Biochemist: A lone tyrosine sits among the leucines and charged side chains of this mostly helical site, on a DUF2524 family protein from an unclassified Sporosarcina.

The target sequence is MIDRIPDELEITKQQLALCKQQDCLLEKIEMKLHAMKKIAQYAAEHELTLEERTRQNKELEEHQSIIRGLEQEYGELLKQRRNDFPLQ

The starting minibinder, 67 residues long, is MKSRLERLRELAEEMAAFAKEKEDGGDPDQAKTIVSTVMRVLELLLDEAADEEEDEDAAEEFRRFFE

In silico complex, binder last:
């Protein structure tokens, strides 16, 4: 009886797909962090008016909101892994 | 040959240090937004690093814990 081997391969294939999705989310987070860093560097190198600072803070909040959404997607992938393969 | 987790960790640590320096520069709202974002990302990376290092460091931490 070797039926388990095909089941383990299917489980491994599903885990690999989830890992690739998680890696894609991490890449998107990395790009947003870079964008936030550039905004902060520009503000440090230039004297901004109040209006410019307000606009940049809005951009930072927008990037933060996007990252929070990516973190939620990441957590849903972890929940799916727990649901399918409960270690406890 | 850096993994994405290592690159993100380095970037997040760099941004955290940068935000601390800018706190002295008088932009506390920007620093707060950056620090909160970076800290959450670092928490995610620590969870991922623990999963990847389970085979290596988990055994050593387990022994260290029970020494």
């Amino acid at each position: 009886m070797i039926d388990r081997i095909p089941d383990e391969l299917e489980i491994t294939k599903q885990q690999l797909a989830l890992c690739k999705q998680q890696d894609c989310l991490l890449e998107k987070i990395e790009m947003k962090l870079h964008a936030m860093k550039k905004i902060a560097q520009y503000a440090a190198e230039h004297e901004l008016t109040l209006e410019e600072r307000t606009r940049q803070n809005k951009e930072l909040e927008e990037h933060q909101s996007i990252i929070r959404g990516l973190e939620q997607e990441y957590g849903e992938l972890l929940k799916q892994r727990r649901n399918d393969f409960p270690l406890q | 040959m850096k993994s994405r987790l290592e690159r993100l960790r380095e970037l997040a640590e760099e941004m955290a240090a940068f935000a601390k320096e800018k706190e002295d520069g008088g932009d506390p709202d920007q620093a707060k937004t950056i620090v909160s974002t970076v800290m959450r990302v670092l928490e995610l990376l620590l969870d991922e690093a623990a999963d990847e290092e389970e085979d290596e460091d988990a055994a050593e931490e387990f022994r260290r814990f029970f020494e």

Structural biologist: Every structure and outcome here is a computed prediction about the interface, with nothing measured.

Biochemist: The first round changes Lys22 to Leu in binder helix 1, where the lysine only grazes target Ala44. Better binder, worse, or equivalent?

Structural biologist: Better, by prediction, so it becomes the parent sequence, the best design so far and the basis for the next replacement. Leucine rests against target Ala40 and Ala43, a patch that probably prefers an uncharged neighbor.

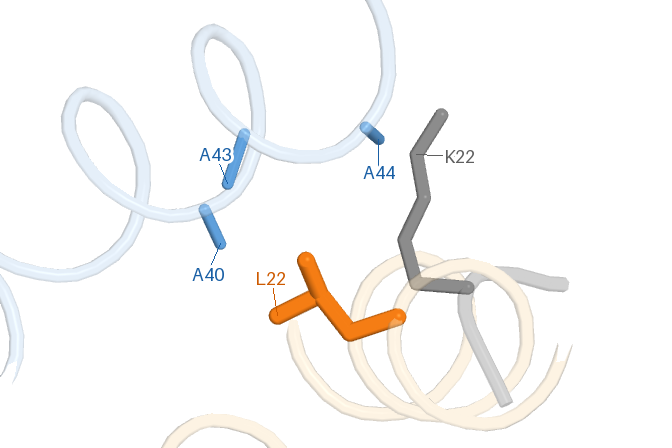
Lys22 to Leu near target Ala40, Ala43 and Ala44, with the old side chain gray, the new one orange and target residues blue. Only one of the repeated predictions is pictured each time, with dashes for its possible hydrogen bonds; the text counts only contacts that most of the models share.

Biochemist: In helix 2, Ile34 contacts target Ala40 and Leu60, and Glu48 hydrogen-bonds to target Tyr74. With Ile34 to Val and Glu48 to Gln, is binding increased, decreased, or unchanged?

Structural biologist: Predicted binding decreases, and both are dropped. Glutamine keeps the hydrogen bond, while valine loses Ala40. That lost packing may matter, though the effects aren't separable.

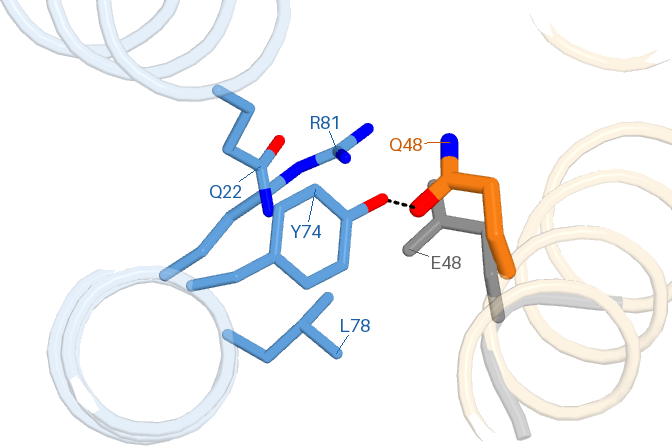
Glu48 to Gln near target Tyr74, Leu78 and Arg81.

Biochemist: Val41, in helix 2, touches target Leu33 and has a backbone hydrogen bond with target Glu71. What does Val41 to Thr do to affinity?

Structural biologist: Nothing discernible in the prediction, so valine stays. Threonine hydrogen-bonds to Glu71 but leaves Leu33, perhaps an even trade.

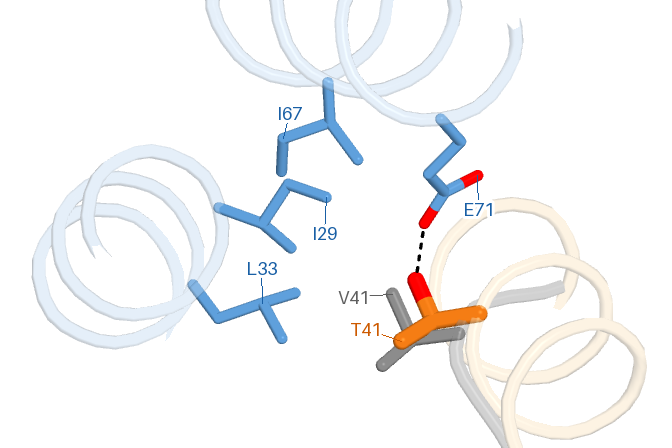
Val41 to Thr near target Leu33 and Glu71.

Biochemist: Arg4, in helix 1, lies against target Leu26 and Glu27 and forms salt bridges with Asp23 and Glu30. Will Arg4 to Gln bind worse, alongside Glu54 to Gln in helix 2, away from any steady contact?

Structural biologist: No, about equally in the model, and neither is kept. Gln4 retains Leu26 and hydrogen-bonds to the Asp23 backbone, while Gln54 stays unengaged. Those salt bridges seem dispensable.

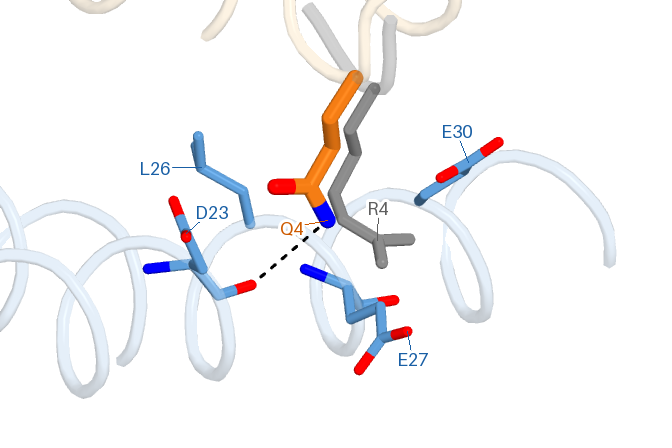
Arg4 to Gln near target Asp23, Leu26 and Glu30.

Biochemist: In helix 2, Arg40 pairs with target Glu71 near the like-charged Arg68, and Leu44 touches target Glu71 and Tyr74. Is Arg40 to Glu with Leu44 to Met better, worse, or equivalent?

Structural biologist: Equivalent, as computed, so the parent sequence stands. Glu40 bridges to Arg68 but sits near Glu71, apparently exchanging one repulsion for another. Methionine keeps leucine's partners.

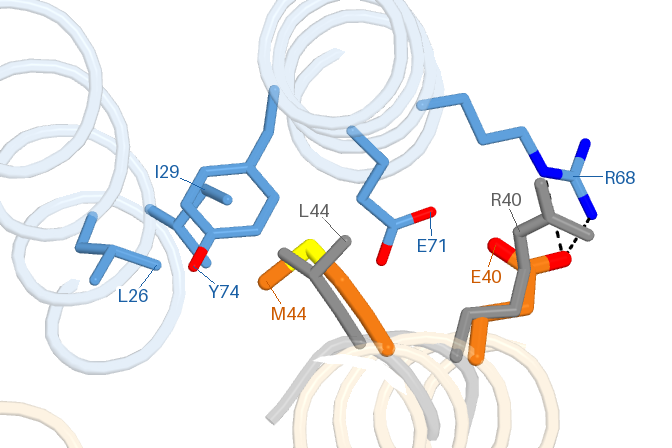
Arg40 to Glu and Leu44 to Met near target Arg68, Glu71 and Tyr74.

Biochemist: Leu11, in helix 1, meets target Leu33, His34 and Lys37. How would you classify binding after Leu11 to Ile, plus Leu44 to Lys beside target Glu71 and Tyr74?

Structural biologist: Decreased in the prediction, so neither carries forward. Ile11 touches target Glu30 and Leu33, and Lys44 keeps only Glu71. Binder Thr33, Thr37 and Glu48 also lose contacts. Altered branching, added charge or both may unsettle the helices.

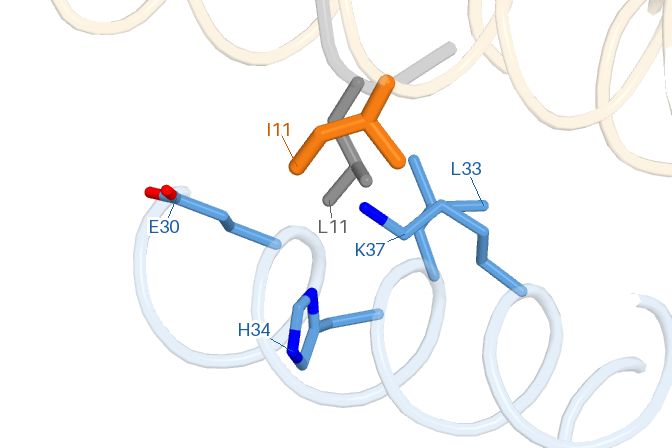
Leu11 to Ile near target Glu30, Leu33, His34 and Lys37.

Biochemist: Leu22 covers target Ala40 and Ala43, and Val41 touches target Leu33. How does affinity respond to Leu22 to Ala with Val41 to Thr?

Structural biologist: Predicted affinity shows no clear change, and the parent sequence stays. Ala22 has no stable contact, and Thr41 again bonds to target Glu71. The first round's gain may therefore owe more to removing lysine than to adding leucine.

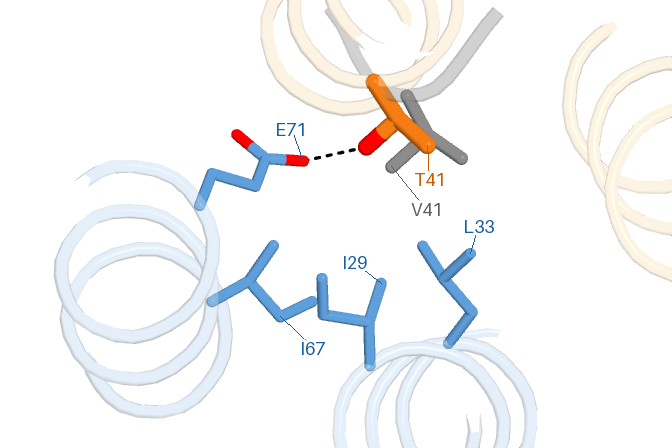
Val41 to Thr near target Ile29, Leu33, Ile67 and Glu71.

Biochemist: Met15, in helix 1, nestles among target Leu33, Met36 and Lys37. Is Met15 to Leu going to bind worse?

Structural biologist: No, it is predicted to bind better, and joins the parent sequence. Its partners are identical, so contacts don't explain the gain. Perhaps the less flexible leucine costs less to hold in place.

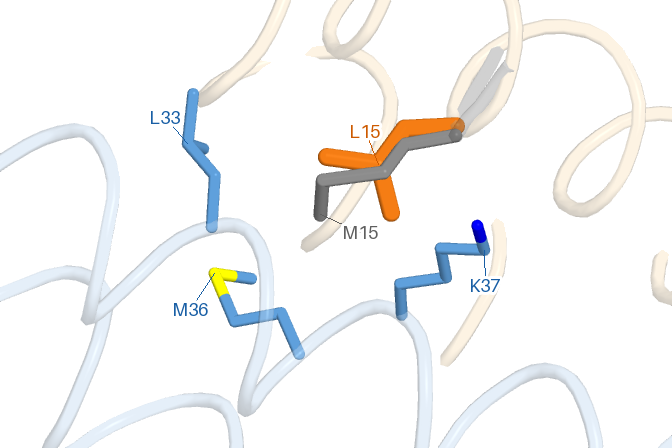
Met15 to Leu near target Leu33, Met36 and Lys37.

Biochemist: Glu21, in helix 1, brushes target Ala44, and Asp27, in the binder's loop, forms a salt bridge with target Arg53. Do Glu21 to Arg and Asp27 to Tyr make a better, worse, or equivalent binder?

Structural biologist: A better one in the model, and both are kept. Arg21 still only brushes Ala44, whereas Tyr27 lies against target Leu48 and Arg53 and hydrogen-bonds to the Leu48 backbone. The ring plausibly anchors the loop, but neither replacement is tested alone.

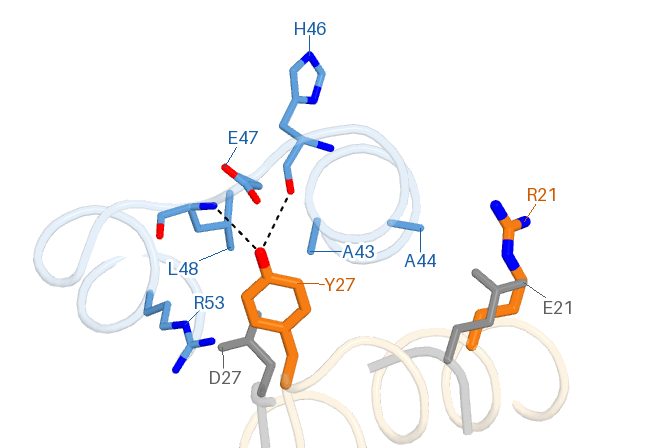
Asp27 to Tyr and Glu21 to Arg near target Ala44, Leu48 and Arg53.

Biochemist: Leu15 contacts target Leu33, Met36 and Lys37. Thr37, in helix 2, touches target Met36 and Ile67 and hydrogen-bonds to Gln64. Do Leu15 to Trp and Thr37 to Tyr leave binding increased, decreased, or unchanged?

Structural biologist: Greatly decreased, by prediction, and both are discarded. The binder can't be placed reliably, so new contacts are unknown. The rings may overcrowd the space around Met36.

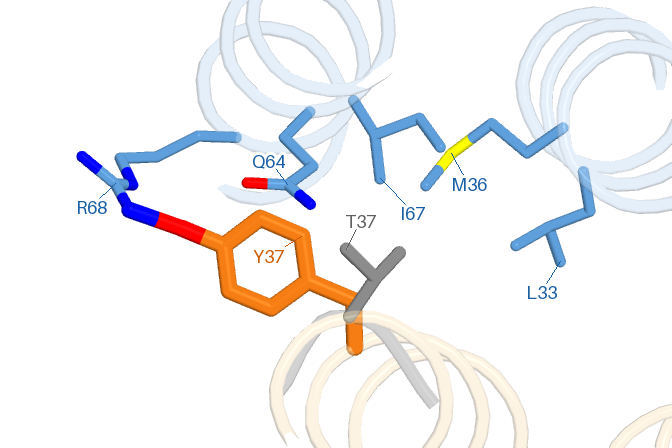
Thr37 to Tyr near target Met36, Gln64 and Ile67.

Biochemist: Leu11 now touches target Glu30, Leu33 and His34, while Tyr27 holds target Leu48 and Arg53. What happens to affinity with Leu11 to Tyr and Tyr27 to Trp?

Structural biologist: Predicted affinity falls sharply, so the parent sequence stands. No trustworthy arrangement emerges. Tyrosine may be too large at 11, and tryptophan lacks the hydroxyl at 27, so either could be responsible.

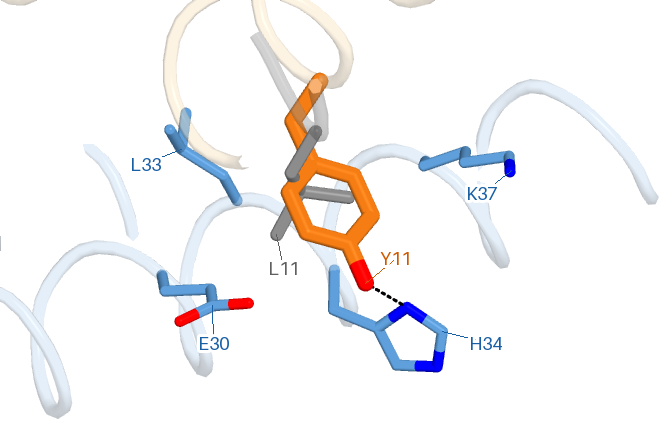
Leu11 to Tyr near target Glu30, Leu33 and His34.

Biochemist: Next come Arg4 to Ile, Leu44 to Met and Asp47 to Glu. The arginine currently contacts target Asp23 and Leu26, the leucine target Glu71 and Tyr74, and the aspartate, in helix 2, nothing consistently. Will this bind worse?

Structural biologist: No, better, as modelled, and all three are adopted. Ile4 lies on target Leu26, Glu27 and Glu30, Met44 adds target Leu26 and Ile29, and Glu47 skims target Arg82. Nonpolar packing around Leu26 may help, although Met44 brings no gain in its earlier pairing.

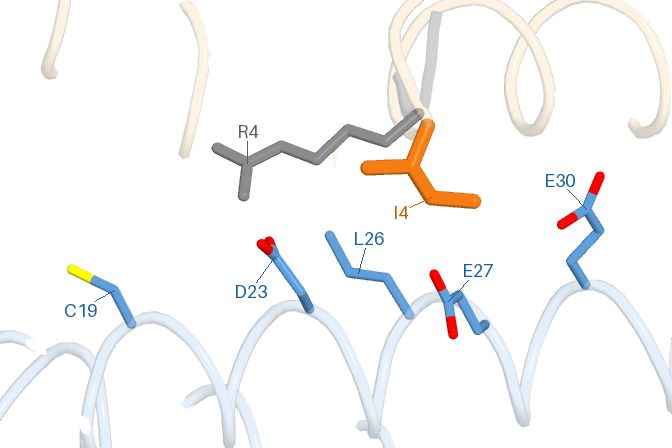
Arg4 to Ile near target Leu26, Glu27 and Glu30.

Biochemist: Leu22 now spans target Ala40, Ala43 and Ala44, and binder Glu47 just reaches target Arg82. Is Leu22 to Tyr with Glu47 to Arg better, worse, or equivalent?

Structural biologist: Equivalent in the prediction, so neither stays. Tyr22 trades Ala44 for target Leu60, and Arg47 grazes target Leu78. Binder Tyr27 loses target Leu48 and binder Ile34 loses Leu60, so gains and losses may cancel.

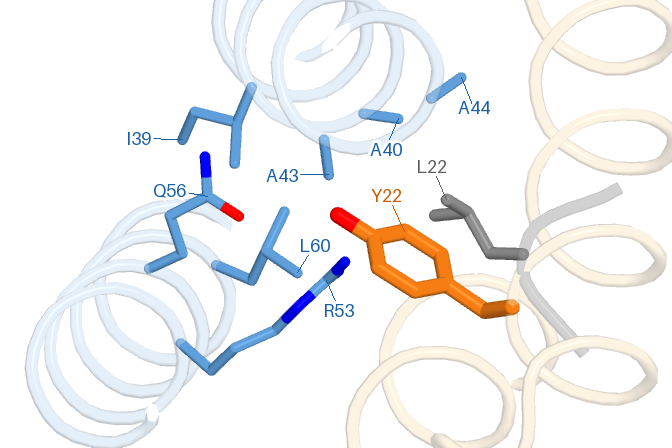
Leu22 to Tyr near target Ala40, Ala43 and Leu60.

Biochemist: In helix 1, Leu8 touches target Leu26, Ile29 and Glu30, and Leu11 touches target Glu30, Leu33 and His34. How do you classify binding with Leu8 to Phe and Leu11 to Arg?

Structural biologist: Computed binding decreases steeply, and both are dropped. Phe8 adds Leu33, and Arg11 bridges to Glu30 but approaches the positive target Lys37. Binder Ile4 and Val41 lose some packing. Crowding and repulsion are both plausible causes.

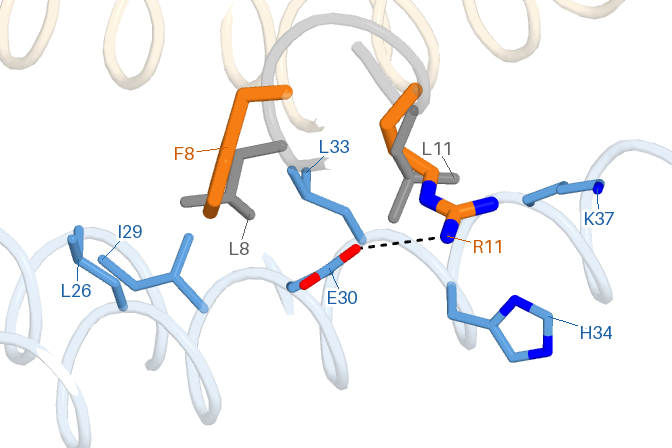
Leu8 to Phe and Leu11 to Arg near target Glu30, Leu33 and Lys37.

Biochemist: Ile4 rests on target Leu26, Glu27 and Glu30. How does Ile4 to Gly affect affinity?

Structural biologist: Expected affinity decreases, so isoleucine stays. Glycine makes no lasting contact, and binder Met44 loses Leu26 too. The position seems to need a side chain that reaches Leu26, and glycine may also loosen the helix.

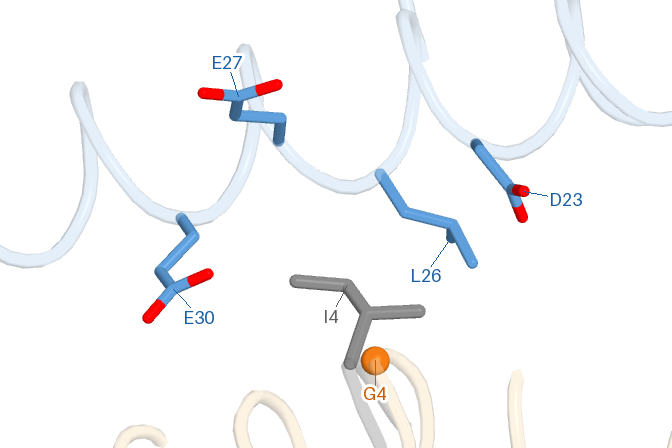
Ile4 to Gly near target Leu26, Glu27 and Glu30.

Biochemist: Gln30, in helix 2, touches target Asn57 and Leu60, and Arg40 still pairs with target Glu71 beside Arg68. Will Gln30 to Met with Arg40 to Glu bind worse?

Structural biologist: No, the prediction is better, and both are kept. Met30 retains glutamine's partners and adds target Leu48, Arg53 and Gln56. Glu40 bridges to Arg68, still near Glu71, and binder Gly26 and Asp29 engage Arg53. Since Glu40 brings no gain in its earlier pairing, methionine's broader packing is the likelier cause, though it isn't isolated.

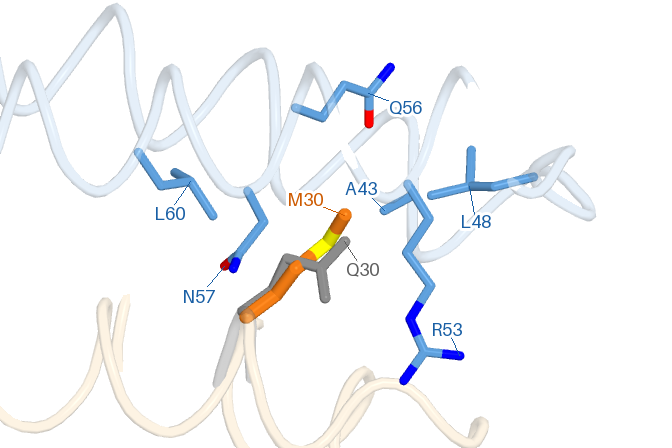
Gln30 to Met near target Leu48, Arg53, Gln56, Asn57 and Leu60.

Biochemist: Which design comes out best overall?

Structural biologist: That one, predicted to bind far better than the start. It carries Ile4, Leu15, Arg21, Leu22, Tyr27, Met30, Glu40, Met44 and Glu47.

Its sequence is MKSILERLRELAEELAAFAKRLEDGGYPDMAKTIVSTVMEVLEMLLEEAADEEEDEDAAEEFRRFFE

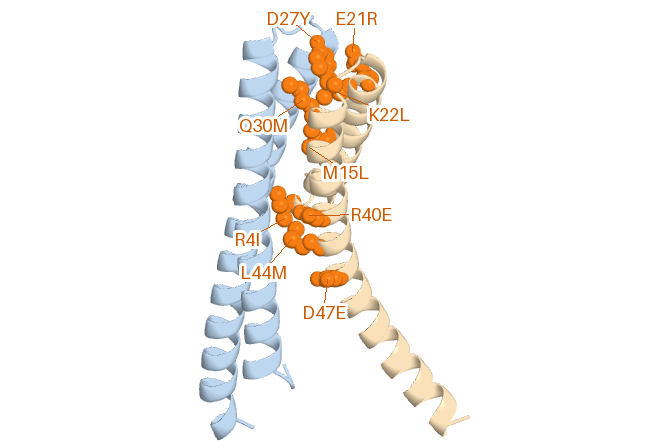
The final complex, with the target pale blue, the binder pale orange and side chains that differ from the start as orange spheres.

Biochemist: So what does this target want from a binder?

Structural biologist: The predictions favor medium-sized nonpolar side chains along the target's stripe of Leu26, Ile29, Leu33 and Met36: isoleucine at binder position 4, leucine at 8, 11 and 15, and methionine or leucine at 44. Around target Leu48, Arg53 and Leu60 they favor binder Tyr27, Met30 and Ile34, each judged only in combination. Position 22 does well with uncharged residues of various sizes.

Polar contacts line the edges, with binder Ser36 and Thr37 bonding to target Gln64, Glu14 to target Lys37, and Glu48 to target Tyr74. Position 40 accepts either charge. The predictions disfavor glycine at 4 and combinations that put aromatic rings at 8, 11, 15 or 37, or positive charge at 11 or 44.